Side-chain swaps in a minibinder against the nitroimidazole reductase NimA

The target was NimA, a bacterial nitroimidazole reductase of the pyridoxamine 5'-phosphate oxidase superfamily. The sequence used, which may be one domain of the protein, was: MRKDVTDDPAIVAEVLRAAEFMSLAVQDAQGLYCVPVNFACRDGVLFFHSAKKGRKIEALRRAEAAGTSVAFSAATDLKVKTGDKACQWGYTFRCVLGSGTVRELSDPAEARAGLGVIMAKYAGSDDFPYDEGILTKTAVLALRVGQATARLKLA

The starting binder was an 88-residue minibinder: SKYEGKSLKELIKIVAEEAEKVYKRLGMEKEKEMFKKQAQMALMNLEHEEEDAKKAMVEFLEVAKSGDDKKAAEILKKVFQWLMLVLN

The site on the target included strand residues P36, V37, H49 and T138, a basic stretch from K53 to K56, and a largely hydrophobic group made up of I118, M119, Y122, F128, Y130 and I134. Target E20, D131 and K137 supplied further charges. The binder met this surface with its second helix, the loop after it, and its fourth helix. Each variant carried one swap and was compared with the baseline, meaning the best design up to that point. All structures and binding effects described here came from calculation, not from experiment.

N45I, in the binder's second helix, underperformed in silico. The asparagine had donated a hydrogen bond to the backbone of target P36, whereas isoleucine could only rest against target V35 and P36. An exposed backbone carbonyl benefits from a polar partner, and the added hydrophobic contact probably did not make up for losing it. N45 stayed.

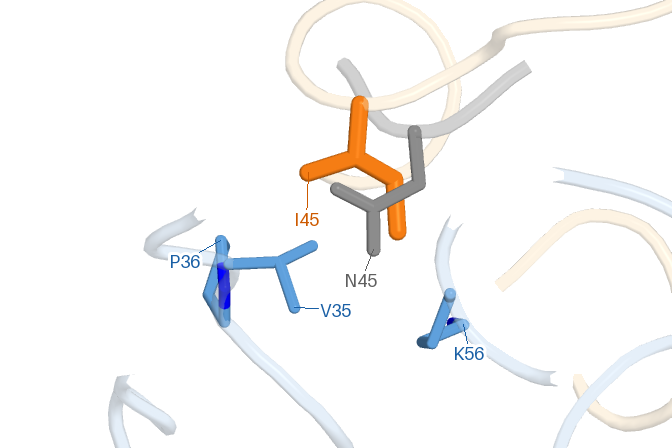
Binder swap N45I beside target V35, P36 and K56, with the old side chain in gray, the new one in orange and target residues in blue. In every panel, a dashed line is a polar contact in that particular model; the description keeps to bonds found in a majority of the models.

L85M, in the fourth helix, left predicted affinity about the same. Leucine lay against target H49, Y130, I134 and T138. Methionine kept those neighbors and also reached target L115, but the hydrogen bond from its backbone to target T138 was gone. The longer reach brought no evident benefit, so leucine was retained.

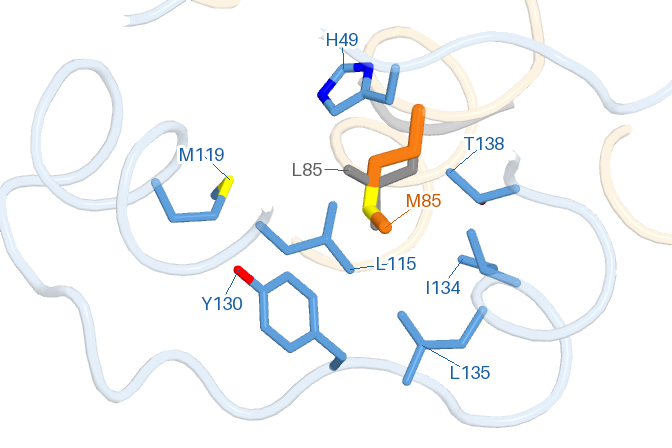
L85M on the binder, among target residues including H49, L115, Y130, I134 and T138.

The calculation was similarly indifferent to L85T. The smaller, more polar threonine still touched target H49, I134 and T138, while giving up target Y130 and the backbone hydrogen bond. Together with the methionine result, this suggested that the position tolerated some range of size and polarity. The baseline did not change.

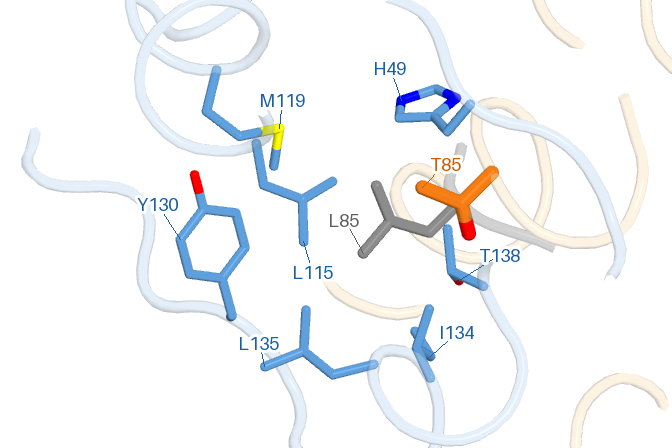
L85T on the binder, with target H49, Y130, I134 and T138 among the surrounding residues.

For W82Y, also in the fourth helix, the predicted effect was negative. Tryptophan had covered both target I134 and K137, and tyrosine reached only I134. A broad indole ring can lie along the aliphatic part of a lysine, and the smaller ring apparently could not span the two residues. The swap was dropped.

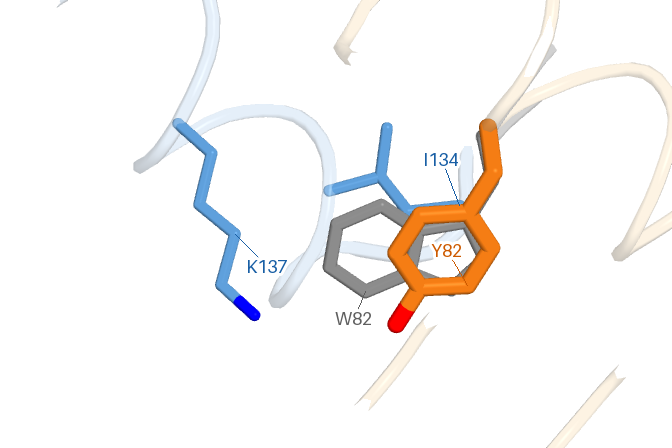
Binder swap W82Y next to target I134 and K137.

H48F, in the loop after the second helix, outperformed the baseline in silico. Histidine had leaned on target K53 and formed a hydrogen bond with the backbone of target G54. Phenylalanine lost that bond, kept K53 and added contact with target A51. This spot seemed to reward nonpolar coverage of the alanine and the lysine's carbon chain more than the polar bond. H48F was carried forward.

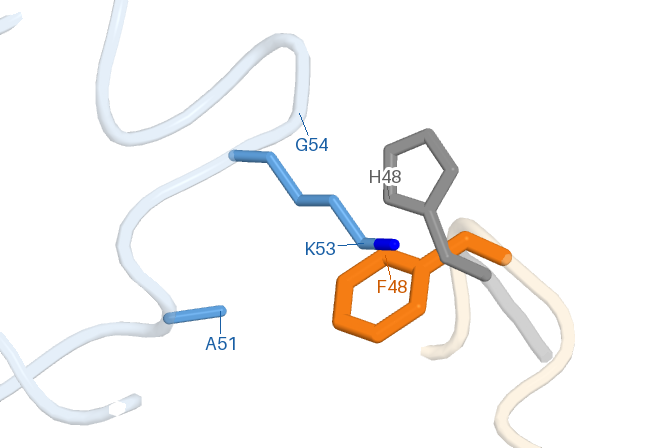
Binder swap H48F with target A51, K53 and G54.

With M84F in the fourth helix, predicted affinity increased over the new baseline. Methionine had sat among target N38, M119 and Y122, with its backbone hydrogen-bonded to target H49. Phenylalanine preserved all of this and added packing against target H49 and I118, likely because a rigid ring filled the mostly hydrophobic recess more completely. The neighboring binder L85 lost its backbone bond to target T138, but the net effect was favorable, and the baseline now held both H48F and M84F.

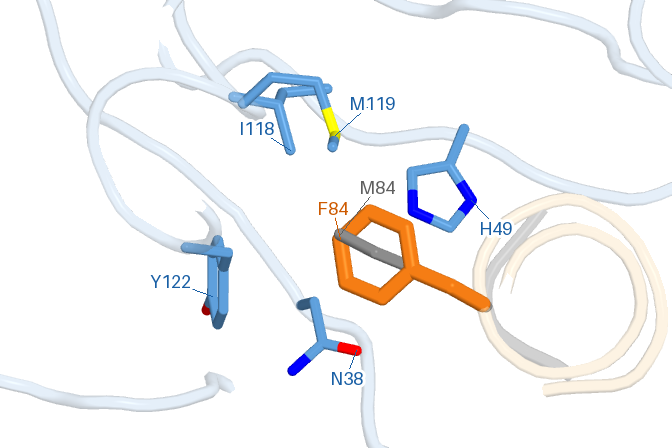
Binder swap M84F amid target N38, H49, I118, M119 and Y122.

Q81M, a helical turn away, was disfavored by the calculation. Glutamine had done double duty, packing against target F128, Y130, D131 and I134 while hydrogen-bonding to the backbone of target P129 and D131. Methionine touched target M119, F128 and Y130 but made neither bond, and the salt bridge from binder K78 to target D131 also disappeared. As at binder position 45, an amide matched to the target's backbone appeared to be worth more than a greasy replacement. Q81 was kept.

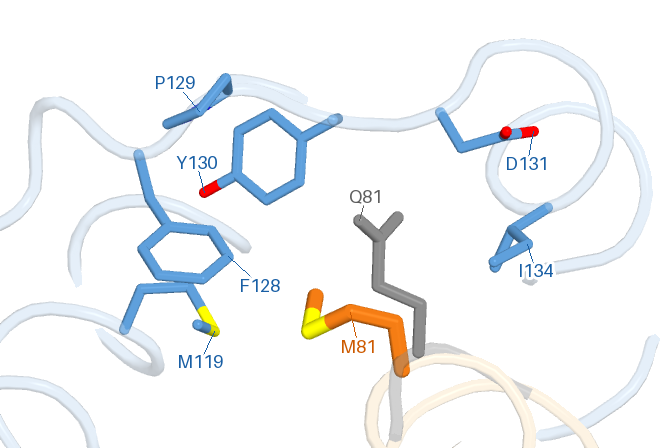
Binder swap Q81M near target M119, F128, P129, Y130, D131 and I134.

W82M was expected to reduce affinity sharply and was discarded. Like tyrosine before it, methionine held on to target I134 and lost target K137. The changes spread further this time, since binder K78 lost its salt bridge and binder Q81 no longer packed against target Y130 and D131. The tryptophan may therefore have helped seat this part of the helix in addition to making its own contacts.

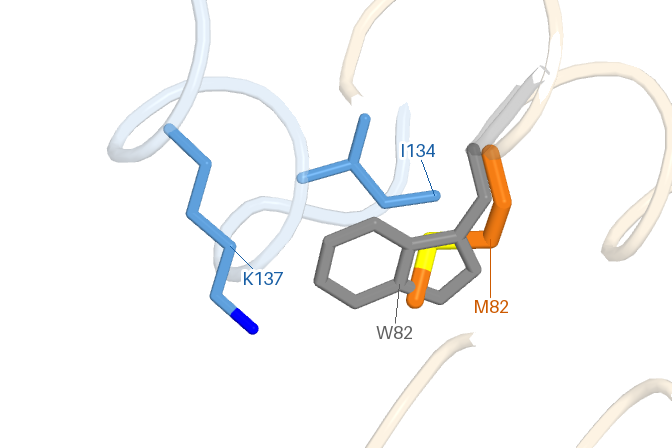
Binder swap W82M alongside target I134 and K137.

E50Q, in the binder's loop, had an essentially neutral predicted effect and was not adopted. Glutamate had rested against target K137 and formed a salt bridge with it, while glutamine only grazed the lysine. Salt bridges exposed to water often contribute little net energy, which could explain why this one was dispensable.

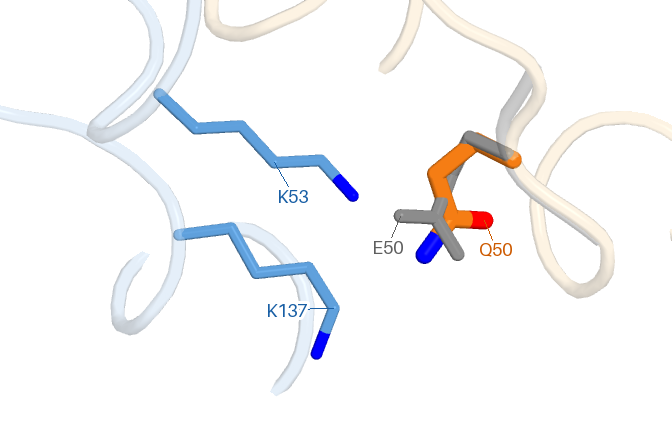
Binder swap E50Q with target K53 and K137.

F84Y underperformed by a wide margin in silico. Tyrosine retained the contacts with target N38, H49, M119 and Y122 and the backbone hydrogen bond, but no longer touched target I118. That was a small change in contacts for so large a penalty. A plausible reading was that the added hydroxyl pointed into a nonpolar space, where it was costly to bury and displaced the ring. F84 remained.

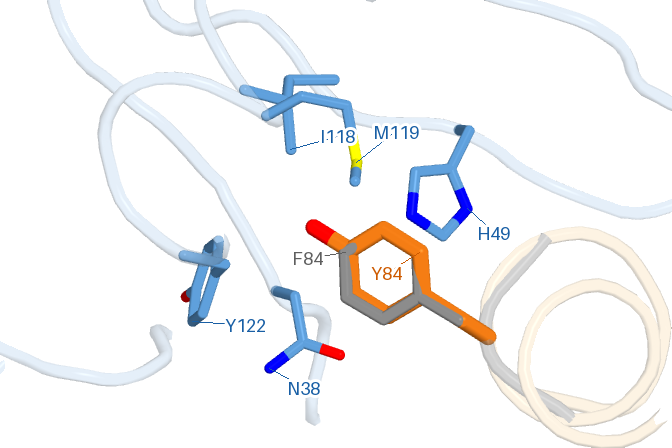
Binder swap F84Y surrounded by target N38, H49, I118, M119 and Y122.

Predicted affinity decreased with K78E, a charge reversal in the fourth helix. The lysine had formed a salt bridge with target D131, and glutamate put a negative charge close to that same aspartate. Trading attraction for repulsion was the simplest explanation, and the lysine stayed.

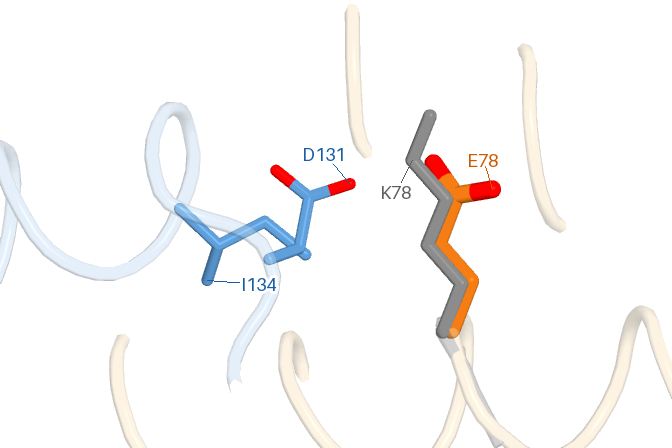
Binder swap K78E near target D131 and I134.

L83I, in the same helix, was favored by the calculation. Neither leucine nor isoleucine made a lasting contact with the target, and nothing changed elsewhere in the interface, so the contacts did not explain the gain. An effect on the binder's own packing between W82 and F84 was possible, though only a guess. L83I joined H48F and M84F in the baseline.

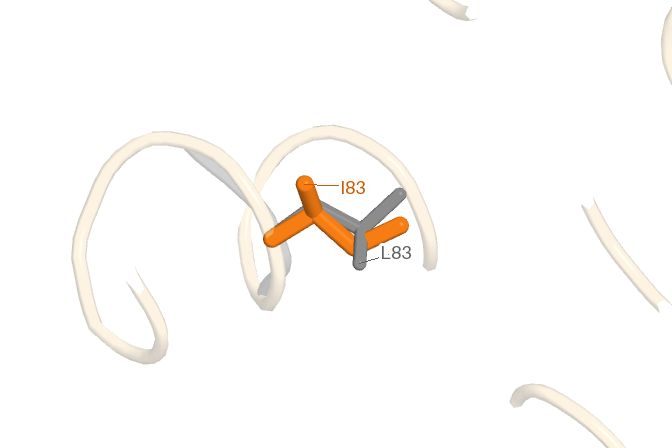
Binder swap L83I, with no target residue close enough to be drawn.

The loop swap E47R had a negative predicted effect and was rejected. Glutamate had nestled against target G54 and R55 and accepted hydrogen bonds from the backbone of target R55 and K56. Arginine found no stable contact, and a salt bridge between binder D52 and target K137 was lost as well. Backbone NH groups in a basic stretch suit a carboxylate, so a positively charged hydrogen-bond donor was probably mismatched in both respects.

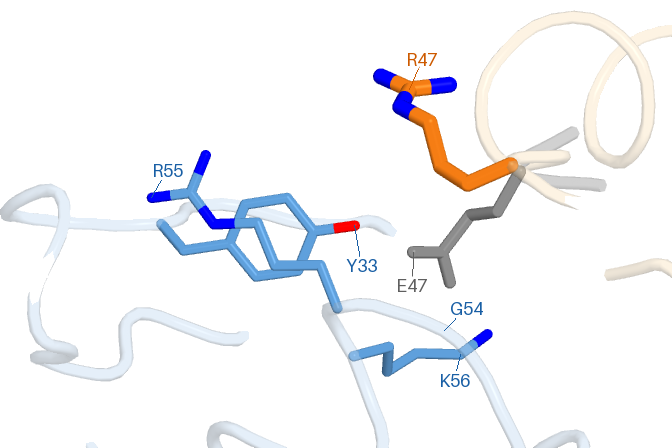
Binder swap E47R with target Y33, G54, R55 and K56.

F84Y, repeated on the baseline that now included I83, was again strongly disfavored by the calculation. The ring once more lost target I118 while keeping its other partners. Elsewhere, binder E49 and E50 gained polar contacts with target K53, and binder E47 lost part of its hold on target G54 and K56. Those side effects differed from the earlier attempt, which pointed to the tyrosine itself as the likely problem. Phenylalanine was kept.

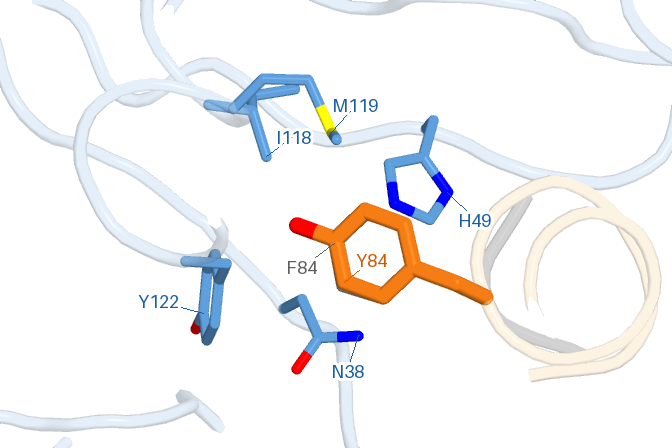
F84Y in the binder carrying I83, with target N38, H49, I118, M119 and Y122.

W82M, repeated on this same baseline, produced a large decrease in predicted affinity. Methionine again touched target I134 without reaching target K137, and binder K78 again lost its salt bridge to target D131. Every replacement tried at position 82 had given up the K137 contact and fared worse, supporting the idea that the full breadth of the indole mattered. W82 stayed.

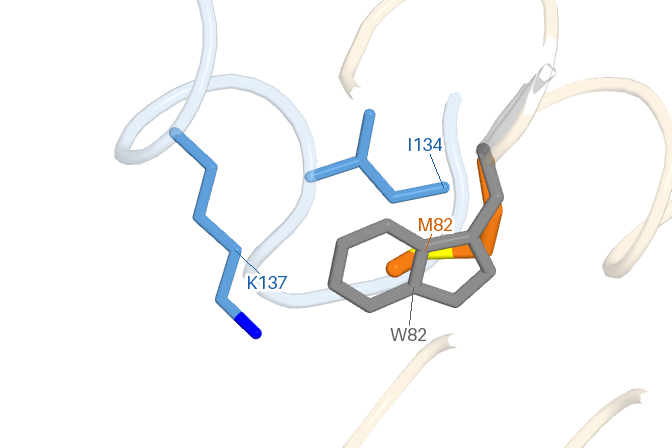
W82M in the binder carrying I83, with target I134 and K137.

K37R, in the second helix, performed on a par with the baseline in silico. Arginine maintained the lysine's salt bridge to target E20 and added some packing against it. Either positive side chain seemed adequate for this pairing, and the swap was not carried forward.

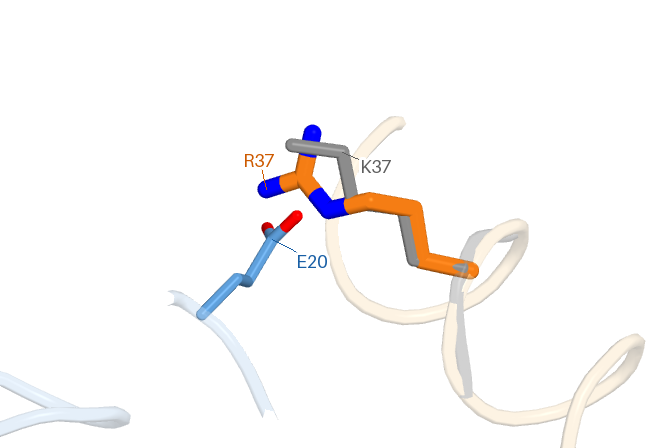
Binder swap K37R opposite target E20.

M44L, further along that helix, made no appreciable difference to predicted affinity. Methionine had only brushed target P36 in this baseline, and leucine made no persistent contact. There was presumably little to lose at so marginal a position, and M44 was left in place.

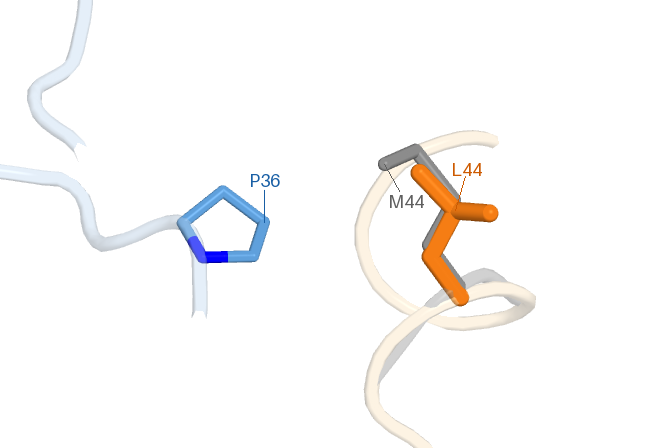
Binder swap M44L near target P36.

E47D was neither favored nor disfavored by the calculation. The shorter aspartate kept the contact with target G54 and the hydrogen bond to the backbone of target R55, but lost the packing on R55 and the bond to target K56. New polar contacts from binder E49 and E50 to target K53 may have compensated. Set beside E47R, this suggested that the carboxylate mattered more than the length of the side chain. The baseline kept E47.

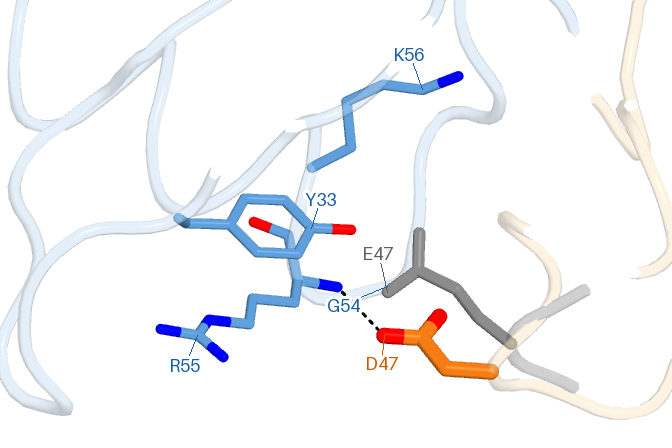
Binder swap E47D with target Y33, G54, R55 and K56.

The best design overall combined H48F, L83I and M84F. It far outperformed the starting binder in silico, and its interface was modelled with confidence. Its sequence was: SKYEGKSLKELIKIVAEEAEKVYKRLGMEKEKEMFKKQAQMALMNLEFEEEDAKKAMVEFLEVAKSGDDKKAAEILKKVFQWIFLVLN

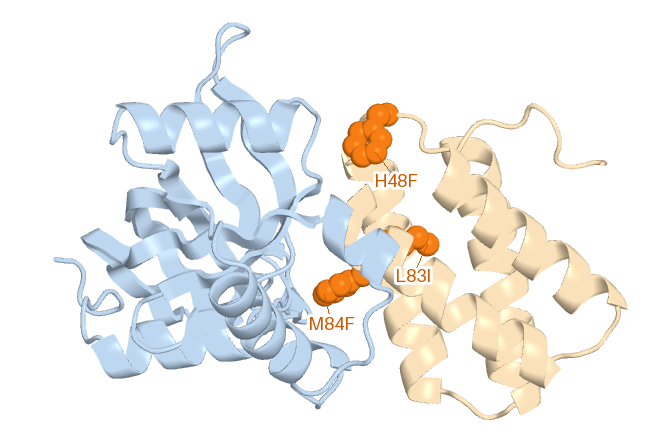
The whole final complex, with the target in pale blue, the binder in pale orange and the changed side chains F48, I83 and F84 as orange spheres.

For this target, the predictions favored an interface anchored by aromatic side chains. On the binder's fourth helix, that meant tryptophan at 82, spanning target I134 and K137, and phenylalanine at 84, reaching target I118 beside M119 and Y122. In the binder's loop, it meant phenylalanine at 48 against target A51 and K53. Around these, the calculation preferred polar groups matched to their partners: the amides of binder N45 and Q81 on the target's backbone, an acid at 47 by the backbone of target R55, and lysine over glutamate at 78, facing target D131. Isoleucine was preferred to leucine at 83 for reasons the contacts did not reveal.

Binder positions 37, 44, 50 and 85 tolerated the swaps tried there without a predicted gain. The changes to avoid, according to the predictions, were above all tyrosine at 84 and methionine at 82, followed by tyrosine at 82, hydrophobic replacements for the amides at 45 and 81, and charge reversals at 47 and 78.